# Nanobody mutations against a Hyphomicrobiales surface antigen domain

The target is a surface antigen domain-containing protein from Hyphomicrobiales, or possibly one domain of it. The site lies mostly on β-strands and an adjoining loop, where exposed hydrophobic side chains sit among serines, threonines and acidic residues.

Target sequence: MGGVSIEKAVPDSSTITGSVKQPQPVETDTGKLSDQSAIKNVVSALNFTQWGKKPVPWANPDTGSQGTITTIAENNRNNQLCREFETSREAFDGVSIYRGETCMERGGQWTVTSFAPI

Starting binder, a 125-residue nanobody: EVQLVESGGGLVQAGGSLRLFCAASGFTVSSYNMAWLRQAPGKRREWVAYIASMGYILYADSVRDRFTISRDNAKNTVSLQMNSLKPEDTAIYFCAASRRNTLWFNRPDESFTHWGQGTQVTVSS

In silico complex, binder last:
Amino acid sequence: MGGVSIEKAVPDSSTITGSVKQPQPVETDTGKLSDQSAIKNVVSALNFTQWGKKPVPWANPDTGSQGTITTIAENNRNNQLCREFETSREAFDGVSIYRGETCMERGGQWTVTSFAPI
Amino acid sequence: EVQLVESGGGLVQAGGSLRLFCAASGFTVSSYNMAWLRQAPGKRREWVAYIASMGYILYADSVRDRFTISRDNAKNTVSLQMNSLKPEDTAIYFCAASRRNTLWFNRPDESFTHWGQGTQVTVSS
Repeated sequence: MGGVSIEKAVPDSSTITGSVKQPQPVETDTGKLSDQSAIKNVVSALNFTQWGKKPVPWANPDTGSQGTITTIAENNRNNQLCREFETSREAFDGVSIYRGETCMERGGQWTVTSFAPI
Repeated sequence: EVQLVESGGGLVQAGGSLRLFCAASGFTVSSYNMAWLRQAPGKRREWVAYIASMGYILYADSVRDRFTISRDNAKNTVSLQMNSLKPEDTAIYFCAASRRNTLWFNRPDESFTHWGQGTQVTVSS
């Protein structure tokens, strides 16, 4: 059990109504979803040819969480640009390390396809 | 067998500097999350500085900007440079290691599986 959210054993709408919303969503914690979005915005905004592969900080004022993205790799898969990353996530009670991925959709919007502690 | 051995502790005047070393054997420091913790007399052990295996570094607020954790993979050591020392930094300092990727701020002992014996740092006023 990594952080904060395992104690909410989460009933989701388990009866499937054909919803494939996010590949591999992990969170039932609204703060974690908010942090994912903040991290995605930082990862997607990088100019990958000029970035210099330095650690990239992020912060989420809505949750108070923050961290540092330490690796980012870019891949093309099925005509979709994806960025896989590792980041620390410092919350109020501790820090954990996460691996995630975000991919660009056809409309140019980025979505988080995975985000899980490692 | 896994061992951690601290060294470099001693007596120093307030405002001075000291460098602690942690020598690891039985594992590679770069493959573990490593930390320095300290315990003052009559107090609970608290985390001081943390370096994740992937390179993320974190400091407790009380030492931020004064202490620097670093890793020397060739010597298989982790060190703590302590500058601008204050009497409240007086404590036994421990090196700790774990493959667990979580540091619990209020329960730091639960974050680590391997521990050194500690080295005393005393800061005189």

The structures and binding effects below may be plausible, but all were computed and none measured. Numbering is sequential along each chain and follows no antibody scheme. Each trial was compared with the best design so far, called the template.

At the start, the binder's CDR3 made backbone hydrogen bonds with target Asp93, Val95 and Ile97. Its CDR2 lay against target Thr68, Thr70, Ser88 and Ile97.

## Trial 1: Leu58 to Phe

Relative to the template, Leu58 to Phe weakened the predicted association. This CDR2 leucine only grazed target Glu90 and Val95. A larger ring might have reached further, but the variant could not be placed reliably, so the contacts leave the result unexplained. The template kept leucine.

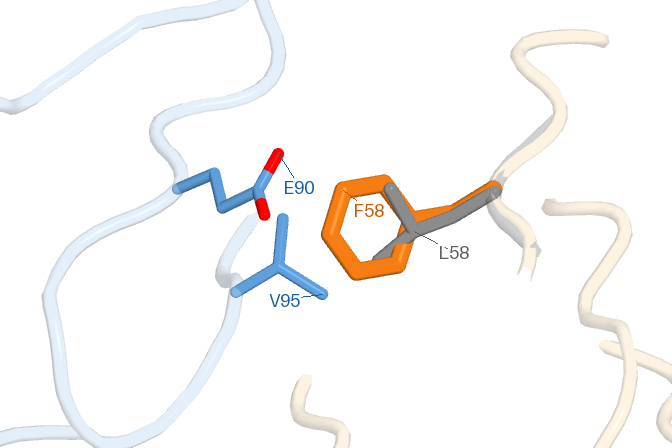
Leu58 to Phe overlaid on the template's pose, with the old side chain gray, the new one orange, and target Glu90 and Val95 blue. These views use one predicted model apiece and draw its polar contacts as dashes; a bond that most other predictions lack is treated as absent in the text.

## Trial 2: Asn101 to Asp and Leu103 to His

Weaker binding was computed for Asn101 to Asp with Leu103 to His. In CDR3, Asn101 had hydrogen-bonded to the backbone of target Ile97 and Ile118, while Leu103 lay against target Val95. No dependable structure emerged. Either the added charge or a polar ring beside valine could have been responsible, and neither mutation was kept.

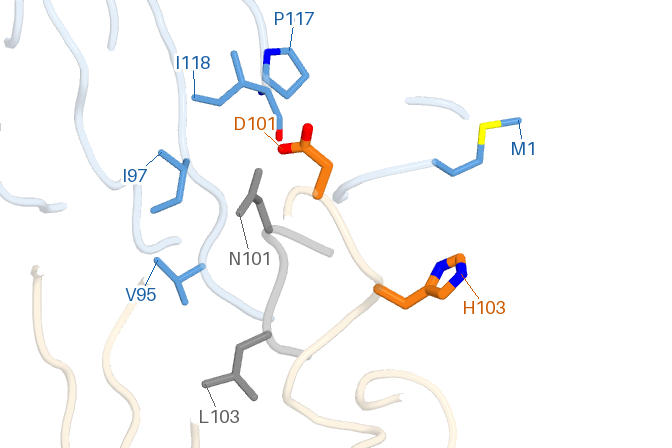
Asn101 to Asp and Leu103 to His, overlaid on the template's pose near target Val95, Ile97 and Ile118.

## Trial 3: Leu58 to Tyr

The Leu58 to Tyr variant was expected to bind less tightly than the template. What replaced leucine's light contact with target Glu90 and Val95 was uncertain. Since phenylalanine also lost ground on this template, the hydroxyl alone was probably not the cause. Leucine stayed.

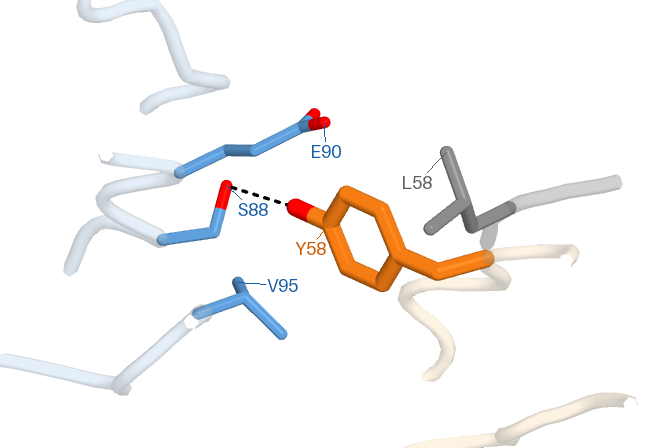
Leu58 to Tyr beside target Ser88, Glu90 and Val95.

## Trial 4: Trp104 to Tyr

Assessed for target binding, Trp104 to Tyr came out weaker than the template in the prediction. The CDR3 tryptophan had rested against target Asp93. Tyrosine's smaller ring may have covered that loop less well, though its position was unresolved. Tryptophan was retained.

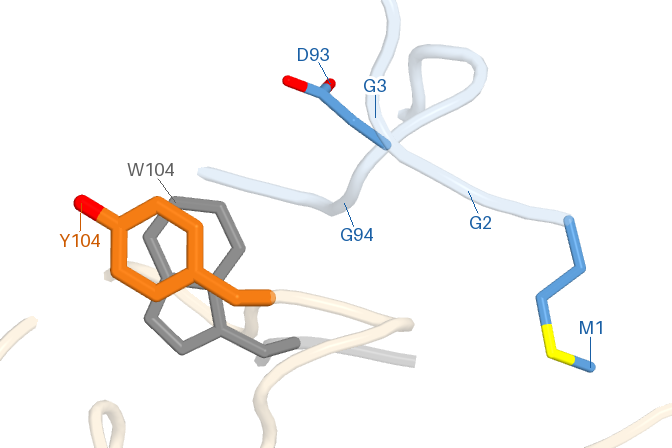
Trp104 to Tyr near target Asp93 and Gly94.

## Trial 5: Thr102 to Ser

Carrying Thr102 to Ser, the binder formed a weaker modelled interaction than the template. This CDR3 threonine had hydrogen-bonded to target Ser96. Serine retains the hydroxyl, so threonine's methyl group may have helped orient it, but there was no reliable structure to check. The mutation was dropped.

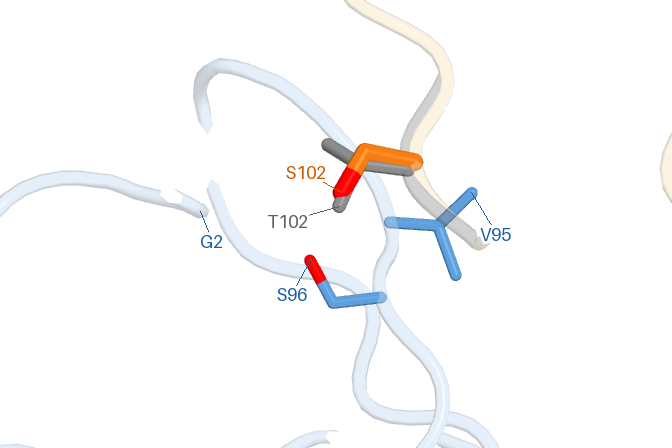
Thr102 to Ser, overlaid on the template's pose beside target Val95 and Ser96.

## Trial 6: Met54 to His

Met54 to His weakened the predicted association relative to the template. The flexible CDR2 methionine had fitted against target Thr70 and Ile97. A shorter, rigid ring may have suited that space less well, although the variant's geometry remained uncertain. Methionine stayed.

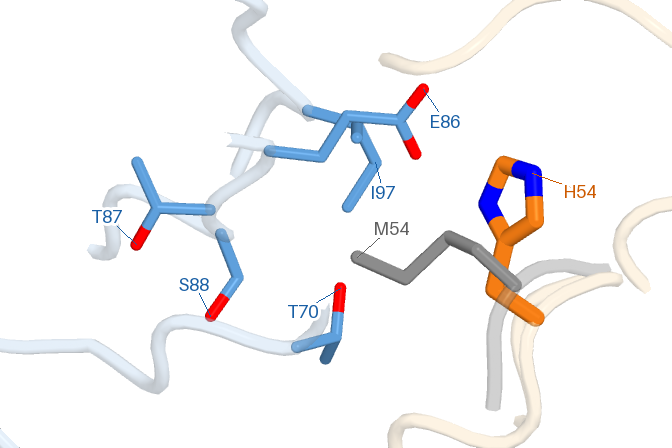
Met54 to His near target Thr70, Glu86 and Ile97.

## Trial 7: Leu103 to Ile and Trp104 to Arg

The computation for Leu103 to Ile with Trp104 to Arg gave weaker binding. The original residues had contacted target Val95 and Asp93, respectively. Arginine could in principle pair with that aspartate, but no trustworthy complex showed it. Branching nearer the backbone or losing the indole could each have cost something, and both mutations were discarded.

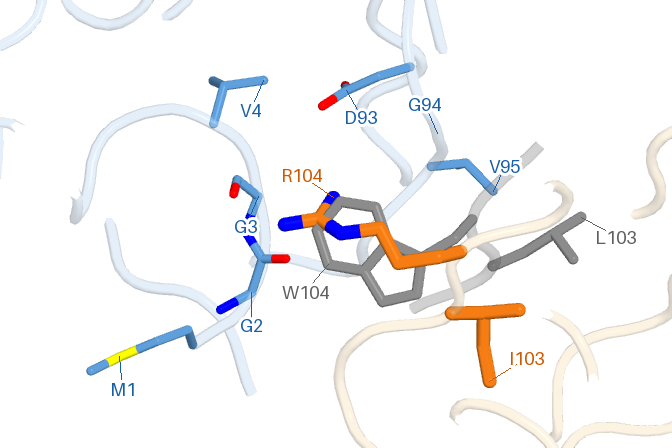
Leu103 to Ile and Trp104 to Arg, overlaid on the template's pose near target Asp93, Gly94 and Val95.

## Trial 8: Ala52 to His and Phe105 to Tyr

The variant with Ala52 to His and Phe105 to Tyr was expected to bind more tightly than the template. In CDR2, His52 kept alanine's contact with target Ile97 and added a hydrogen bond to the backbone of target Ile118, which a methyl side chain cannot make. In CDR3, Tyr105 preserved the contacts with target Asp93, Gly94 and Val95 and also reached Phe92.

The binder shifted as well. Its Tyr56 left target Thr68 and hydrogen-bonded to Thr70 and Glu86, while its Met54 moved off target Thr70 and Ile97. The gain cannot be assigned to either mutation alone, and both entered the template.

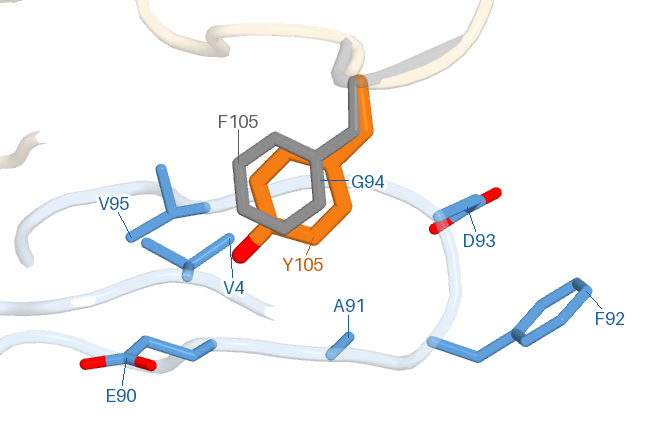
Phe105 to Tyr near target Phe92, Asp93, Gly94 and Val95, with the old binder overlaid on the new pose.

## Trial 9: Leu58 to Asp

When Leu58 to Asp was assessed, predicted binding fell far below the template's. Leucine by now sat against target Val95. The variant had no reliable placement, but aspartate plausibly removed hydrophobic contact while bringing a negative charge near target Glu90. It was not kept.

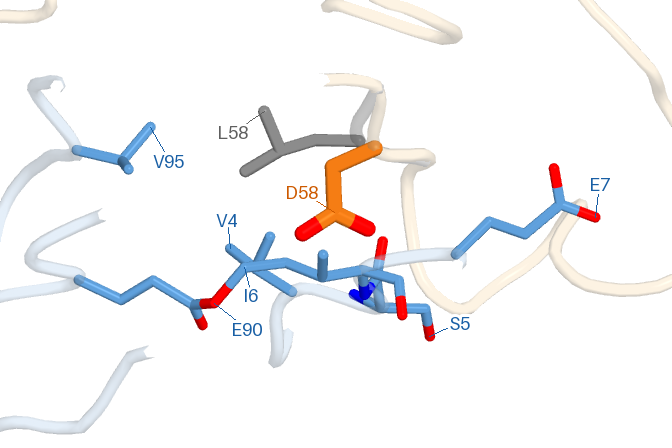
Leu58 to Asp, overlaid on the template's pose near target Glu90 and Val95.

## Trial 10: Thr102 to Tyr and Leu103 to Ser

With Thr102 to Tyr and Leu103 to Ser, the binder's modelled interaction was much weaker than the template's. The new contacts could not be established. A bulky ring may have disrupted the hydrogen bond to target Ser96, or the small serine may have left target Val95 uncovered. The template was unchanged.

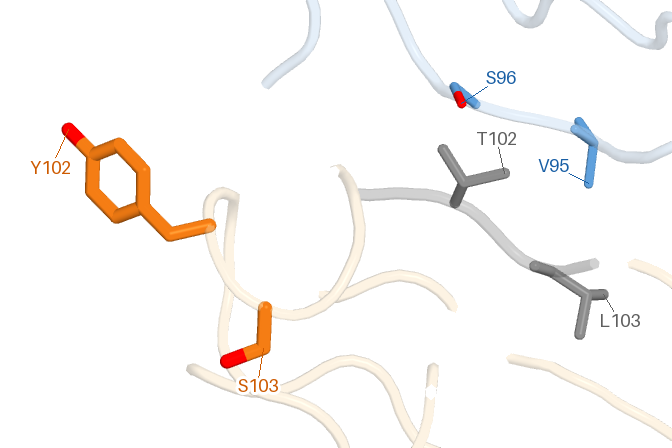
Thr102 to Tyr and Leu103 to Ser, overlaid on the template's pose beside target Val95 and Ser96.

## Trial 11: Ser53 to Thr and Tyr56 to Phe

Compared with the template, Ser53 to Thr with Tyr56 to Phe weakened the predicted association. Neither residue at CDR2 position 53 touched the target consistently. Tyr56 had hydrogen-bonded to target Thr70 and Glu86, whereas Phe56 lay against Ser88, Val95 and Ile97 in a different binding orientation. Losing the hydroxyl is a likely explanation, though an indirect effect of Thr53 cannot be excluded. Both were dropped.

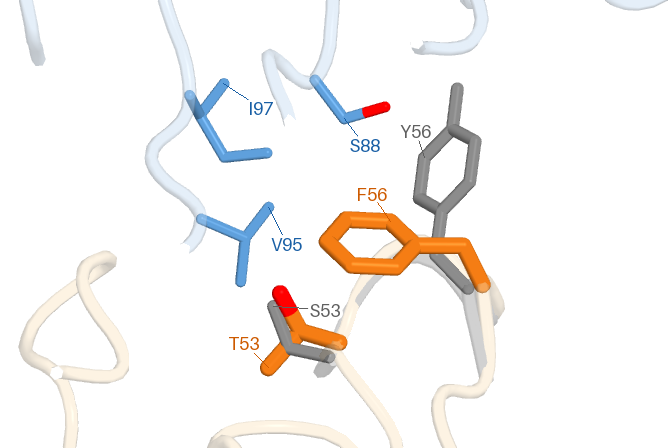
Ser53 to Thr and Tyr56 to Phe with target Ser88, Val95 and Ile97, the old binder overlaid on the new pose.

## Trial 12: Met54 to Arg

Tighter binding was computed for Met54 to Arg. Methionine had been resting against target Ile118. With a shift in pose, arginine kept that contact and formed a salt bridge with target Glu86. Its long chain and charged tip apparently gained enough to outweigh repulsion from nearby target Arg99. Arg54 joined the template.

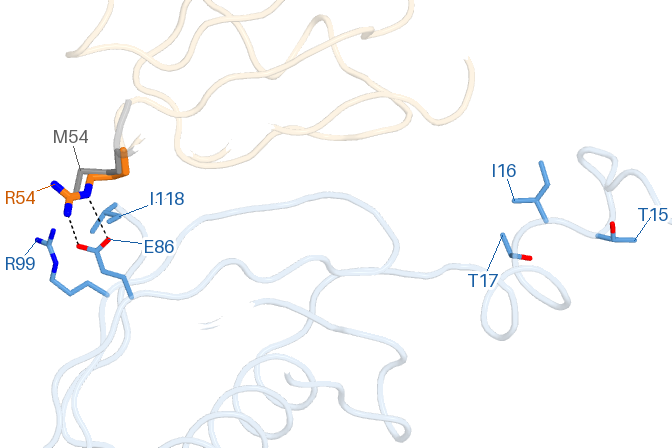
Met54 to Arg near target Glu86, Arg99 and Ile118.

## Trial 13: Tyr105 to Ile

The Tyr105 to Ile variant was expected to bind far less tightly than the template. Tyrosine had stretched along target Phe92 through Val95, with a backbone hydrogen bond to Asp93. A short, branched side chain probably could not replace that flat surface, although no dependable structure confirmed this. Tyrosine stayed.

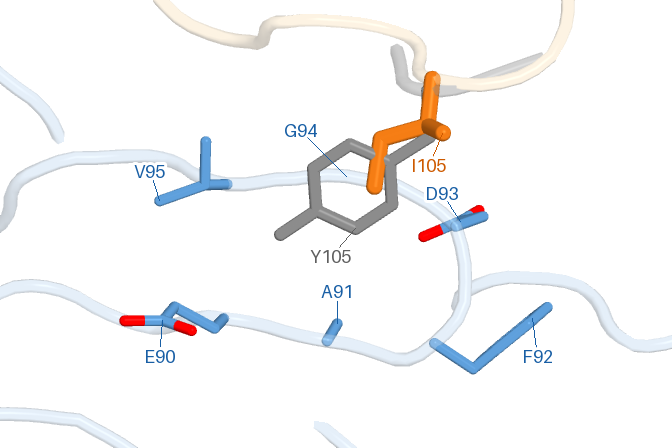
Tyr105 to Ile, overlaid on the template's pose near target Phe92, Asp93, Gly94 and Val95.

## Trial 14: Leu58 to Phe

Assessed on the current template, Leu58 to Phe gave far stronger predicted binding and was carried forward. Leucine had contacted only target Val95, whereas phenylalanine spanned Ser88, Glu90, Val95 and Ile97.

The same mutation had lost in trial 1. Since then, His52, Tyr105 and Arg54 had arrived and the binder had shifted, which presumably positioned the ring to cover the strand surface. A mutation's effect can reverse when its surroundings change.

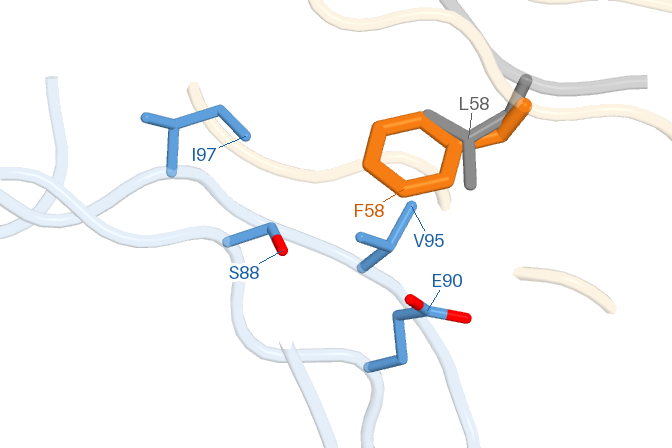
Leu58 to Phe beside target Ser88, Glu90, Val95 and Ile97.

## Trial 15: His52 to Tyr

Carrying His52 to Tyr, the binder formed a far weaker predicted interaction than the template. Histidine had touched target Ile97 and Ile118 and hydrogen-bonded to the latter's backbone. Tyrosine kept Ile97 but lost Ile118, bonding instead to the backbone of target Val95. The longer side chain seemingly could not preserve the original geometry, and histidine was retained.

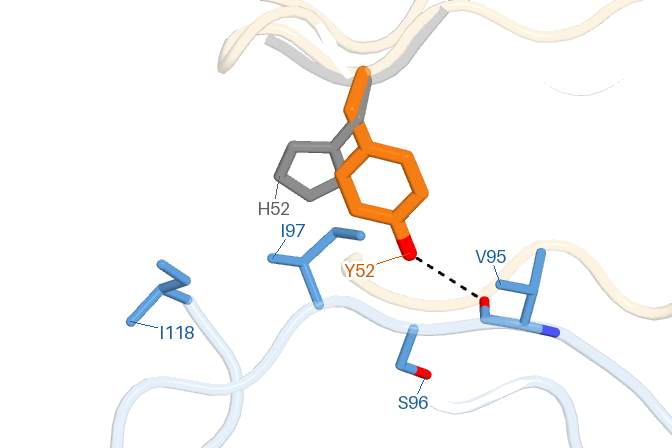
His52 to Tyr near target Val95, Ile97 and Ile118, with the old binder overlaid on the new pose.

## The best design and what the target favors

The best design came from trial 14, combining Ala52 to His, Met54 to Arg, Leu58 to Phe and Phe105 to Tyr. Its predicted binding was far better than the start's, and its interface was modelled with confidence.

Final sequence: EVQLVESGGGLVQAGGSLRLFCAASGFTVSSYNMAWLRQAPGKRREWVAYIHSRGYIFYADSVRDRFTISRDNAKNTVSLQMNSLKPEDTAIYFCAASRRNTLWYNRPDESFTHWGQGTQVTVSS

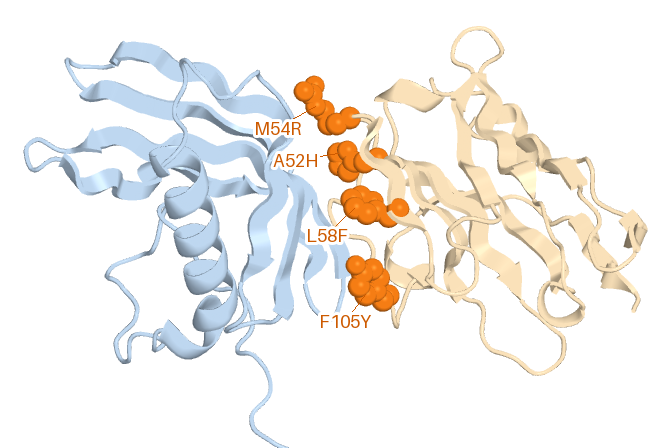
The final complex, with the target pale blue, the binder pale orange, and side chains differing from the start as orange spheres.

In CDR3, the predictions favor backbone pairing from binder positions 103 and 105 to target Val95 and Asp93. The preferred side chains were Asn101 and Thr102 beside target Ser96, hydrophobic Leu103 on target Val95, and broad aromatics, Trp104 and Tyr105, along the loop. Even the conservative swaps at 102 and 104 lost ground.

In CDR2, they favor His52 reaching the backbone of target Ile118, a long cation at 54 for target Glu86, and Tyr56 hydrogen-bonding to target Thr70 and Glu86. With that arrangement in place, they favor Phe58 over target Val95 and Ile97. Preferences at binder positions 56, 101 and 103 are less certain because those were changed only in pairs.

Above all, the predictions argue against aspartate at binder position 58, isoleucine at 105, tyrosine at 52, and a bulky 102 combined with a small, polar 103.